Researcher: The target is a bacterial dipeptidyl-peptidase SH3 domain-containing protein from Sphingomonadales, possibly a single domain of it: MTGPMKIADPAHTPVRGDLAHIRLAGRYFVPHYAVPALHRVGPGGAQLLSSGRSDAETLAELAEGSLFEVLDIAGGTAWGQAGGEDGPVGYVPLEQLRPEA

The starting binder is a nanobody: EVQLVESGGGLVQPGGSLRLSCAASGFTFGNLIMGWFRQAPGQEREFVALINWFDGSTDYSDSAKGRFTISRDNAKNTVYLQMNSLKPEDTGVYFCAAMRLTLRGGRLSPTDYWGQGTQVTVSS

Modelled complex:
């Protein structure tokens, strides 16, 4: 079954209308699931943004070296979850992230 | 094609127990995540519990934690929901669900399966 479902704590639950973190499979039904690609915030830190658009709000400041789980990349912007599984969800310019090997 | 058949619903007094069963047939190779959802009249269907078929890992809704246990029987292709300490708030139709994930284009795409539902009524 697909369709709108209540999302508990949307700011910290990595699900959006088309995509969710693989750990949410079976709990939230969406067209696609992603295995996270681990990244670290690069030199100078990063801002977690509300969207990939130019008018996005800053939701949080992310410290250099902190973990960011990338779930999607579009237009040079990553969508994912900062920190661990309780961390905030949002967008970060991909250039501000470094893949973790 | 995967087909799901629920059983074990019924009428029970508050504080009682029920065990729901979900028999899967038409099963083919692949990853399955199986679980239970419930729906009370006038409410949206809500998640109750899930189990990953291959590794047995589980997850529960806040309302189910501590009272409900999901388990599997690989020999019978059957998933169970043991419901203890039942409350009137647990009343609803319980649906078995399954999700098979297939890798397509770097993303995991689900195929969803649903049973017909079994009624659980908790009332004195």
């Amino acid at each position: 079954m697909t369709g709108p479902m209540k999302i508990a704590d949307p700011a910290h639950t990595p699900v959006r209308g088309d995509l969710a973190h693989i750990r949410l499979a079976g709990r939230y039904f969406v067209p696609h699931y992603a295995v996270p690609a681990l990244h670290r915030v690069g030199p100078g830190g990063a801002q977690l943004l509300s969207s990939g658009r130019s008018d996005a709000e800053t939701l949080a400041e992310l410290a250099e070296g902190s973990l960011f789980e990338v779930l999607d990349i579009a237009g040079g912007t990553a969508w994912g979850q900062a920190g661990g599984e309780d961390g905030p969800v949002g967008y970060v310019p991909l250039e501000q992230l470094r893949p973790e090997a | 094609e995967v087909q799901l058949v629920e059983s074990g619903g019924g009428l029970v007094q508050p504080g009682g127990s029920l065990r729901l069963s979900c028999a899967a047939s038409g099963f083919t190779f692949g990853n399955l995540i199986m679980g239970w959802f419930r729906q009370a009249p006038g409410q949206e269907r809500e998640f109750v519990a899930l189990i990953n078929w291959f590794d047995g890992s589980t997850d529960y809704s806040d309302s189910a934690k501590g009272r409900f246990t999901i388990s599997r029987d690989n020999a019978k292709n059957t998933v169970y929901l043991q419901m203890n300490s039942l409350k009137p708030e647990d009343t609803g139709v319980y649906f078995c669900a399954a999700m098979r994930l297939t890798l397509r284009g770097g993303r995991l795409s689900p195929t969803d399966y649903w049973g017909q539902g079994t009624q659980v009524t908790v009332s004195s």

Where do they meet?

Modeller: Mainly along the target's stretch from Ile22 to Val35, where a loop carrying Ala25, Gly26, Arg27 and Phe29 leads into a strand containing Tyr33. The nanobody's CDR3 lies against both loop and strand, while CDR1, CDR2 and several framework residues meet the loop. Numbering is sequential along each chain, with no antibody scheme. Every structure and outcome here is a computed prediction, and nothing has been measured.

Researcher: What happens with Asp59 to Ser, in the binder's CDR2?

Modeller: It underperforms the starting design in silico by a wide margin. Asp59 forms a salt bridge with the target's Arg27, which a short, neutral serine cannot replace. The variant has no reliable predicted pose, suggesting that this charge pair helps position the nanobody. The starting design remains the parent, meaning the best design so far.

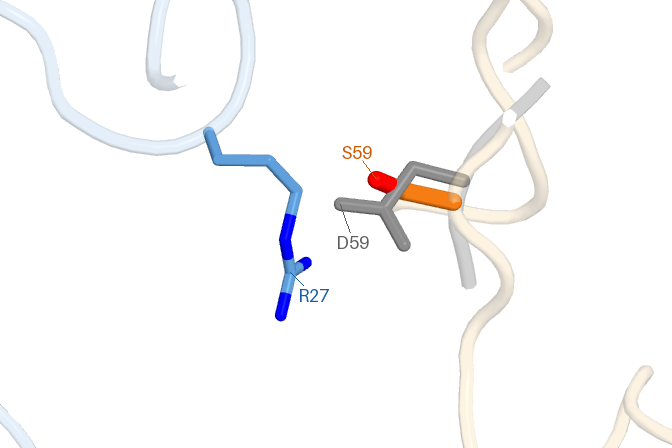
Asp59 to Ser beside target Arg27, with the old side chain in gray, the new one in orange and the target in blue. Each close-up shows one of several predicted models, with close polar atoms joined by dashes; the discussion ignores those that don't recur across predictions.

Researcher: And the binder's Ile33 to Val, in CDR1?

Modeller: This also underperforms heavily in silico and is dropped. Ile33 rests against the target's Ala25, and with valine the complex cannot be placed with confidence. Valine is only a carbon smaller, but reaching a partner as small as alanine may require that length.

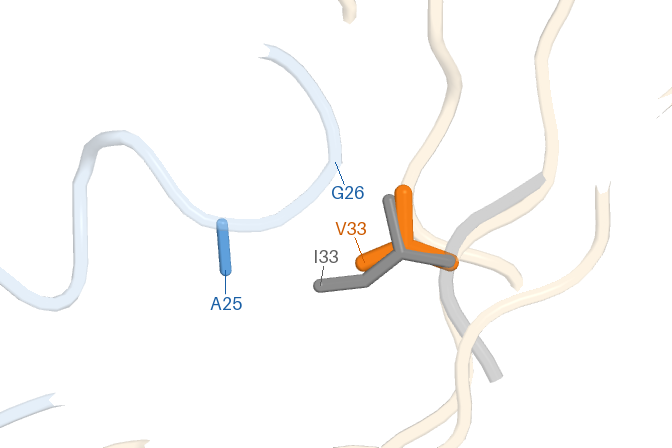
Ile33 to Val near target Ala25 and Gly26, with the variant laid onto the parent's pose.

Researcher: What about Arg107 to Leu, in CDR3?

Modeller: The variant ties with the parent in silico, so arginine stays. Arg107 touches the target's Leu19 and His32 and forms a salt bridge with its Asp72, but also sits near the positive target Arg16. Leucine lies against target His32 and Ala34. Losing an attraction and a repulsion together may roughly cancel.

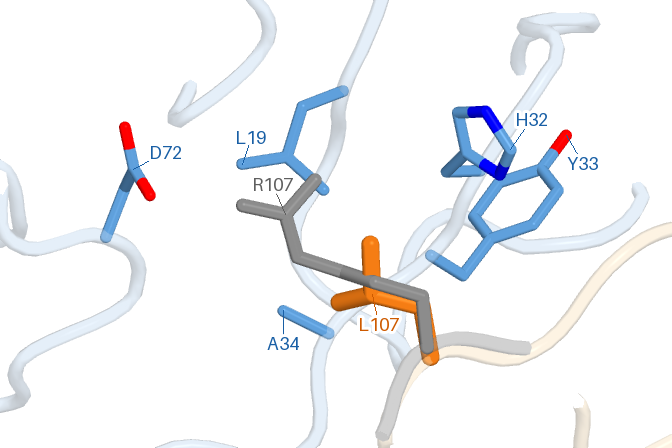
Arg107 to Leu among target Leu19, His32, Tyr33, Ala34 and Asp72.

Researcher: How does Asp55 to Leu fare, in CDR2?

Modeller: It outperforms in silico and becomes the parent. Aspartate has no lasting contact with the target, whereas leucine reaches the target's Ile22 and Arg23. Nonpolar packing could help, as could removing a charged group that is costly to shield from water. This comparison alone cannot separate the two.

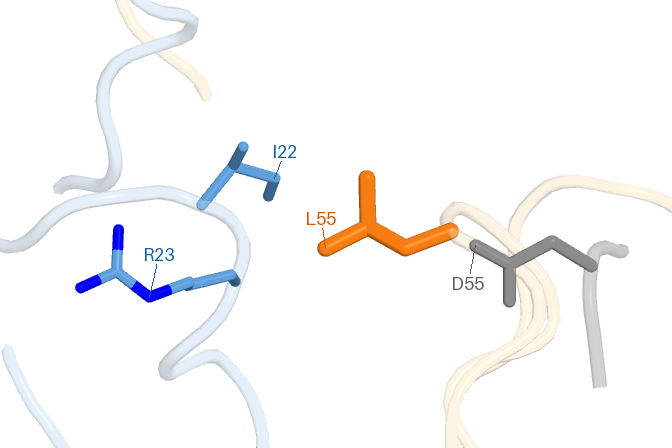
Asp55 to Leu by target Ile22 and Arg23, with the old binder laid onto the new pose.

Researcher: With Leu55 in place, what does Asp112 to Asn do in CDR3?

Modeller: Asparagine outperforms aspartate in silico and is carried forward. Both lie against the target's Phe29, so the contacts do not explain the gain. A plausible reading is that a neutral amide sits more comfortably beside an aromatic ring than a similarly sized carboxylate.

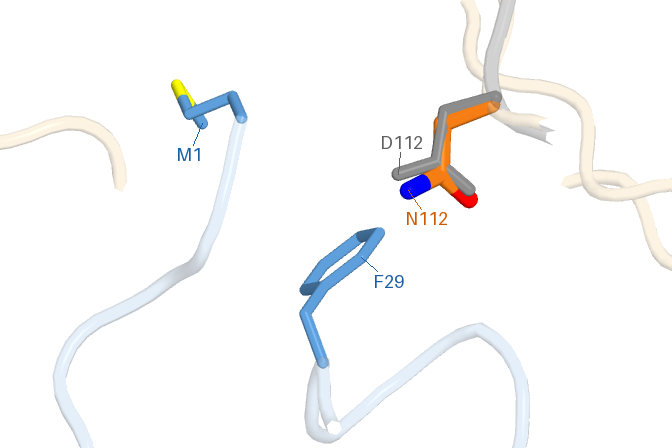
Asp112 to Asn beside target Met1 and Phe29.

Researcher: And Asn112 to Lys?

Modeller: That underperforms in silico, and Asn112 stays. Lysine still touches the target's Phe29, but brings extra length and a positive charge. With asparagine ahead of both aspartate and lysine, the position seems to prefer a compact, uncharged side chain.

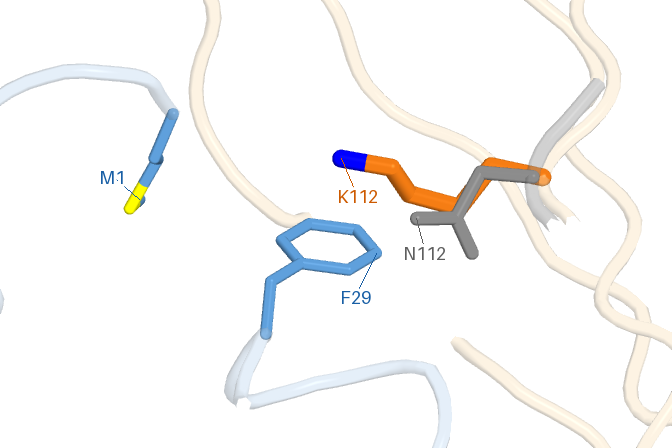
Asn112 to Lys beside target Met1 and Phe29.

Researcher: What comes of Gly56 to Asp, in CDR2?

Modeller: There is no clear change in silico, so glycine is retained. Neither residue makes a consistent contact with the target, which probably explains why an added side chain and charge matter so little.

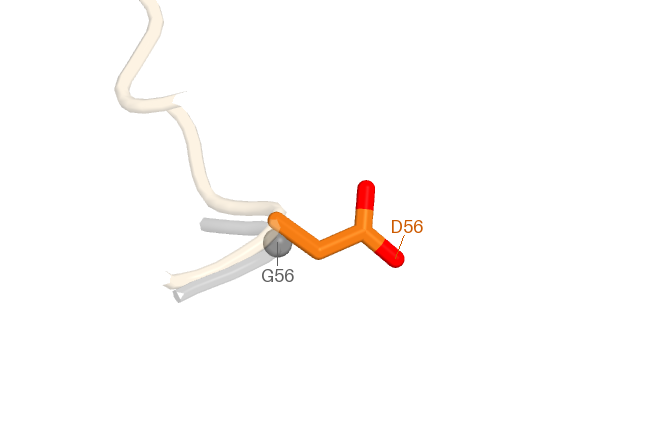
Gly56 to Asp, with no target residue close enough to be drawn.

Researcher: Next door, what about Leu55 to Ile?

Modeller: It matches the parent in silico, and Leu55 remains. Isoleucine meets the same target residues, Ile22 and Arg23. The two side chains share their size and nonpolar character, and the position appears indifferent to where they branch.

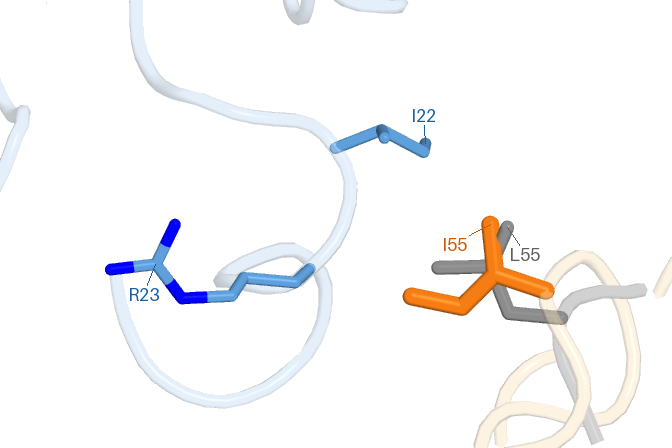
Leu55 to Ile next to target Ile22 and Arg23.

Researcher: How about Phe54 to Tyr, also in CDR2?

Modeller: The two come out level in silico. Phe54 touches the target's Ile22; tyrosine keeps that contact and reaches target Val35. The binder's Asn52 also gains a hydrogen bond to the backbone of target Ile22. These additions bring no evident benefit, and the mutation is not kept.

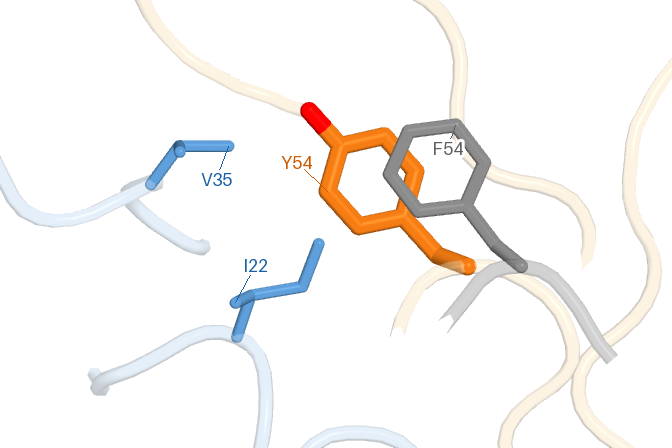
Phe54 to Tyr with target Ile22 and Val35.

Researcher: And Phe54 to Ile?

Modeller: Again the variant is on a par with the parent in silico. Isoleucine takes over the contact with target Ile22, suggesting that nonpolar surface serves here with or without a ring. Phe54 stays.

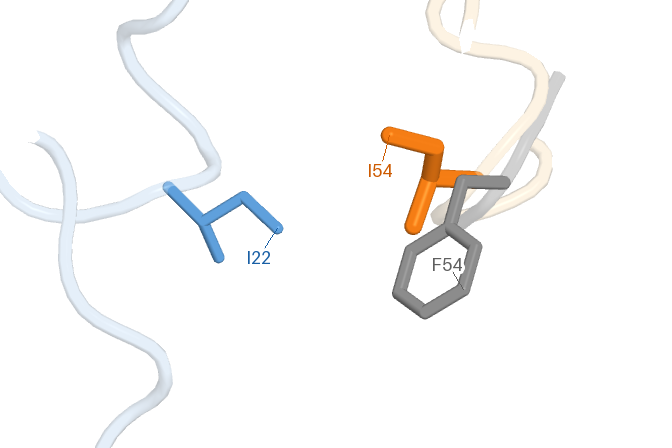
Phe54 to Ile beside target Ile22.

Researcher: Back in CDR3, what does Met99 to Ile do?

Modeller: It underperforms in silico and is set aside. Methionine nestles among the target's Ala25, Gly26, Phe29 and Tyr33. Isoleucine keeps Gly26 and Phe29 but loses Ala25 and Tyr33, although the binder's Phe54 picks up target Val35. A shorter, branched side chain probably fits this space less well than flexible methionine.

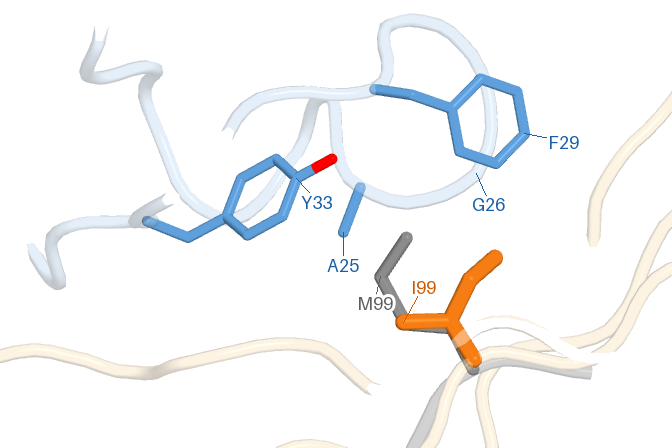
Met99 to Ile among target Ala25, Gly26, Phe29 and Tyr33.

Researcher: What is the result for Leu50 to Trp, in CDR2?

Modeller: In silico it underperforms severely, so Leu50 stays. Leucine lies against the target's Gly26 and Arg27. Tryptophan instead contacts target Ala25 and Gly26 and hydrogen-bonds to the Ala25 backbone, while the binder's Ser109 gains a hydrogen bond to target His32. The bulky ring may disturb the fit around Arg27, at a cost the new bonds do not repay.

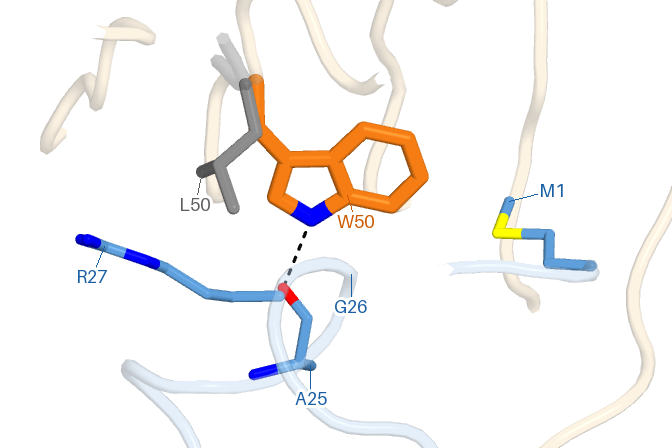
Leu50 to Trp with target Met1, Ala25, Gly26 and Arg27.

Researcher: And Leu55 to Phe?

Modeller: It holds even in silico, leaving Leu55 in place. Phenylalanine gives up leucine's contacts with target Ile22 and Arg23 and finds no stable replacement. Since that costs nothing apparent, the earlier gain here may owe more to removing aspartate than to any particular packing.

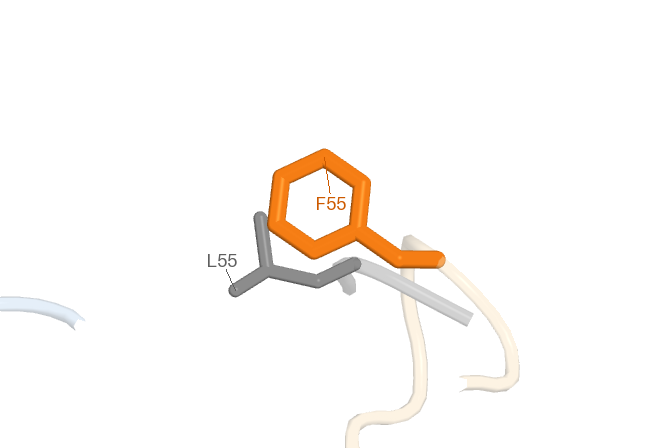
Leu55 to Phe, with the old binder laid onto the new pose and no target residue near enough to be drawn.

Researcher: What happens with Leu108 to Phe, in CDR3?

Modeller: This variant outperforms in silico and takes over as the parent. Leucine touches the target's Ile22 and Tyr33, while phenylalanine touches Ile22 and Val35; both keep a backbone-to-backbone hydrogen bond with Tyr33. Elsewhere, binder Leu101 gains target Ala25, and binder Leu55 loses Ile22. The ring suits this nonpolar patch, but the gain could also come from the loops settling differently.

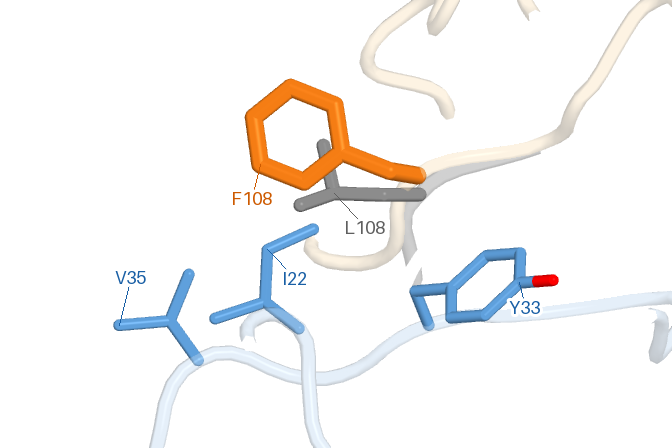
Leu108 to Phe near target Ile22, Tyr33 and Val35.

Researcher: Then what about Phe108 to Ala?

Modeller: Alanine keeps pace in silico, though it does not replace Phe108. The side-chain contacts with target Ile22 and Val35 disappear, but the backbone bond to Tyr33 survives. Binder Leu101 now reaches Ile22, binder Gly106 forms a backbone hydrogen bond with Val35, and binder Arg107 leaves target His32. The neighbours seem to compensate, so bulk alone cannot explain phenylalanine's advantage over leucine.

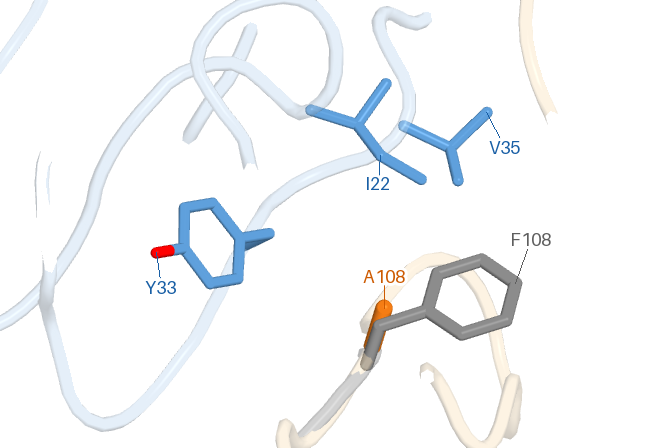
Phe108 to Ala near target Ile22, Tyr33 and Val35.

Researcher: And Phe108 to Tyr?

Modeller: That is another tie in silico, and the parent is unchanged. Tyrosine preserves the contacts with target Ile22 and Val35 and the backbone bond to target Tyr33. Its hydroxyl appears to be tolerated without adding anything.

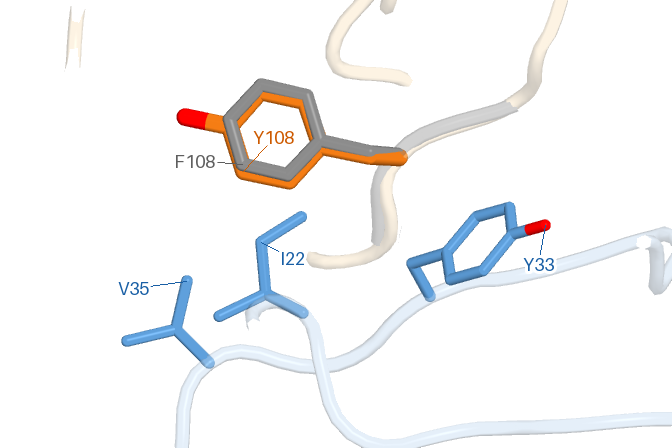
Phe108 to Tyr near target Ile22, Tyr33 and Val35.

Researcher: Further along CDR3, how does Pro110 to Ala do?

Modeller: It underperforms the parent in silico and is not kept. Alanine retains proline's contacts with the target's Pro31 and Tyr33 and adds a backbone hydrogen bond to Pro31. In the binder's framework, Glu44 gains target Pro4 and Lys6, and Arg45 makes a backbone bond with Pro4. However, binder Met99, Leu101 and Arg107 lose target Gly26, Ala25 and His32, respectively. Proline's rigid ring may hold CDR3 in a shape that serves those neighbours.

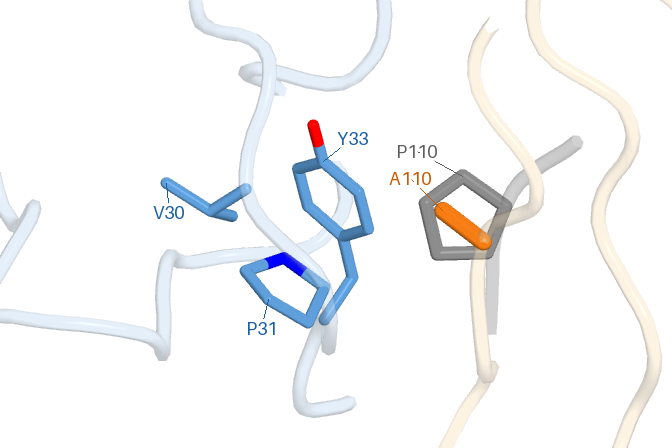
Pro110 to Ala with target Val30, Pro31 and Tyr33.

Researcher: What about Met99 to His?

Modeller: Histidine underperforms by a large margin in silico, so methionine stays. It still touches target Ala25, Gly26 and Phe29, and replaces the packing against target Tyr33 with a hydrogen bond. Placing a rigid, polar ring in this largely nonpolar space probably costs more than the bond returns.

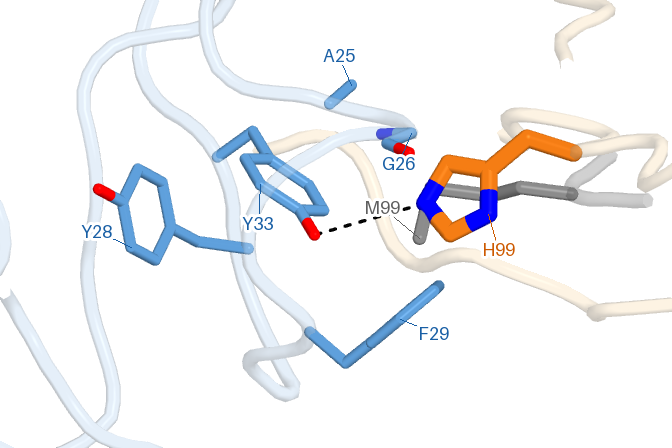
Met99 to His among target Ala25, Gly26, Tyr28, Phe29 and Tyr33.

Researcher: And Met99 to Leu?

Modeller: This mutation underperforms in silico too, and is dropped. Leucine touches the same target residues as methionine, Ala25, Gly26, Phe29 and Tyr33, so the contacts alone give no reason. Together with isoleucine and histidine, it suggests that the space favors a flexible, unbranched, nonpolar chain.

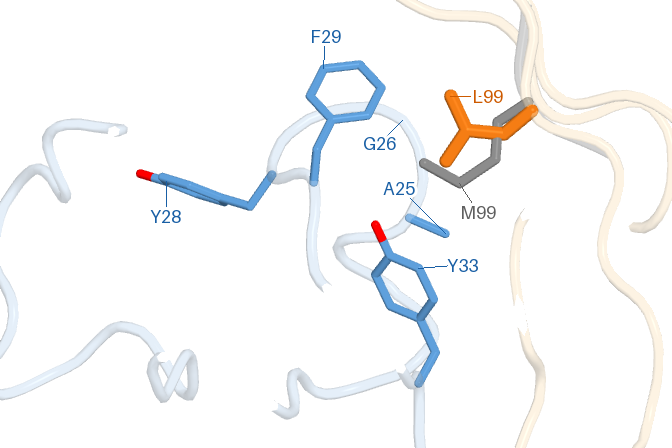
Met99 to Leu among target Ala25, Gly26, Tyr28, Phe29 and Tyr33.

Researcher: Which design is best overall?

Modeller: The one carrying Asp55 to Leu, Asp112 to Asn and Leu108 to Phe. It far outperforms the starting design in silico, although its interface is predicted with only moderate confidence. Its sequence is: EVQLVESGGGLVQPGGSLRLSCAASGFTFGNLIMGWFRQAPGQEREFVALINWFLGSTDYSDSAKGRFTISRDNAKNTVYLQMNSLKPEDTGVYFCAAMRLTLRGGRFSPTNYWGQGTQVTVSS

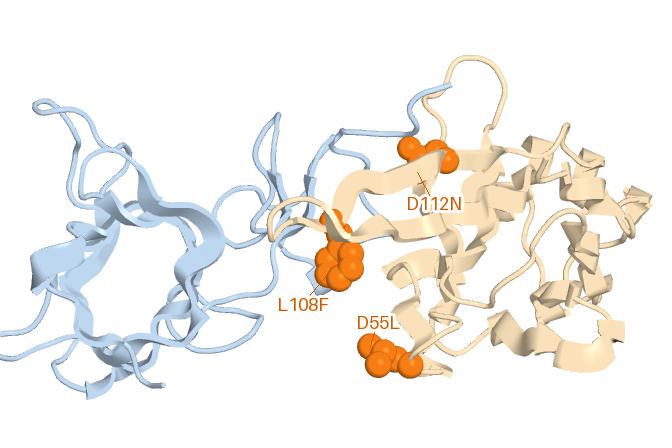
The whole final complex, with the target in pale blue, the binder in pale orange and the side chains that differ from the start as orange spheres.

Researcher: So what does this target want from a binder?

Modeller: The predictions favor a close fit around the target's loop from Ala25 to Phe29. On the binder, that means acidic Asp59 paired with target Arg27, a moderately sized nonpolar Leu50 beside it, the full reach of Ile33 toward target Ala25, and flexible Met99 between the loop and target Tyr33. The framework's Phe37, Phe47 and Trp114 also meet that loop, though no variant tests them.

In CDR3, the predictions favor rigid Pro110 and neutral Asn112. Binder position 108 keeps its backbone bond to target Tyr33 with every residue tried; phenylalanine does better there than leucine, with tyrosine and alanine about as good. There is also latitude at binder positions 54, 56 and 107, and at 55, where leucine, isoleucine and phenylalanine serve alike.

What they disfavor on the binder is aspartate at 55, either charge at 112, a branched or polar replacement at 99, tryptophan's bulk at 50, a shorter chain at 33, and losing Asp59 or Pro110. In these models, extra hydrogen bonds do not make up for disturbing the packing around the target's loop.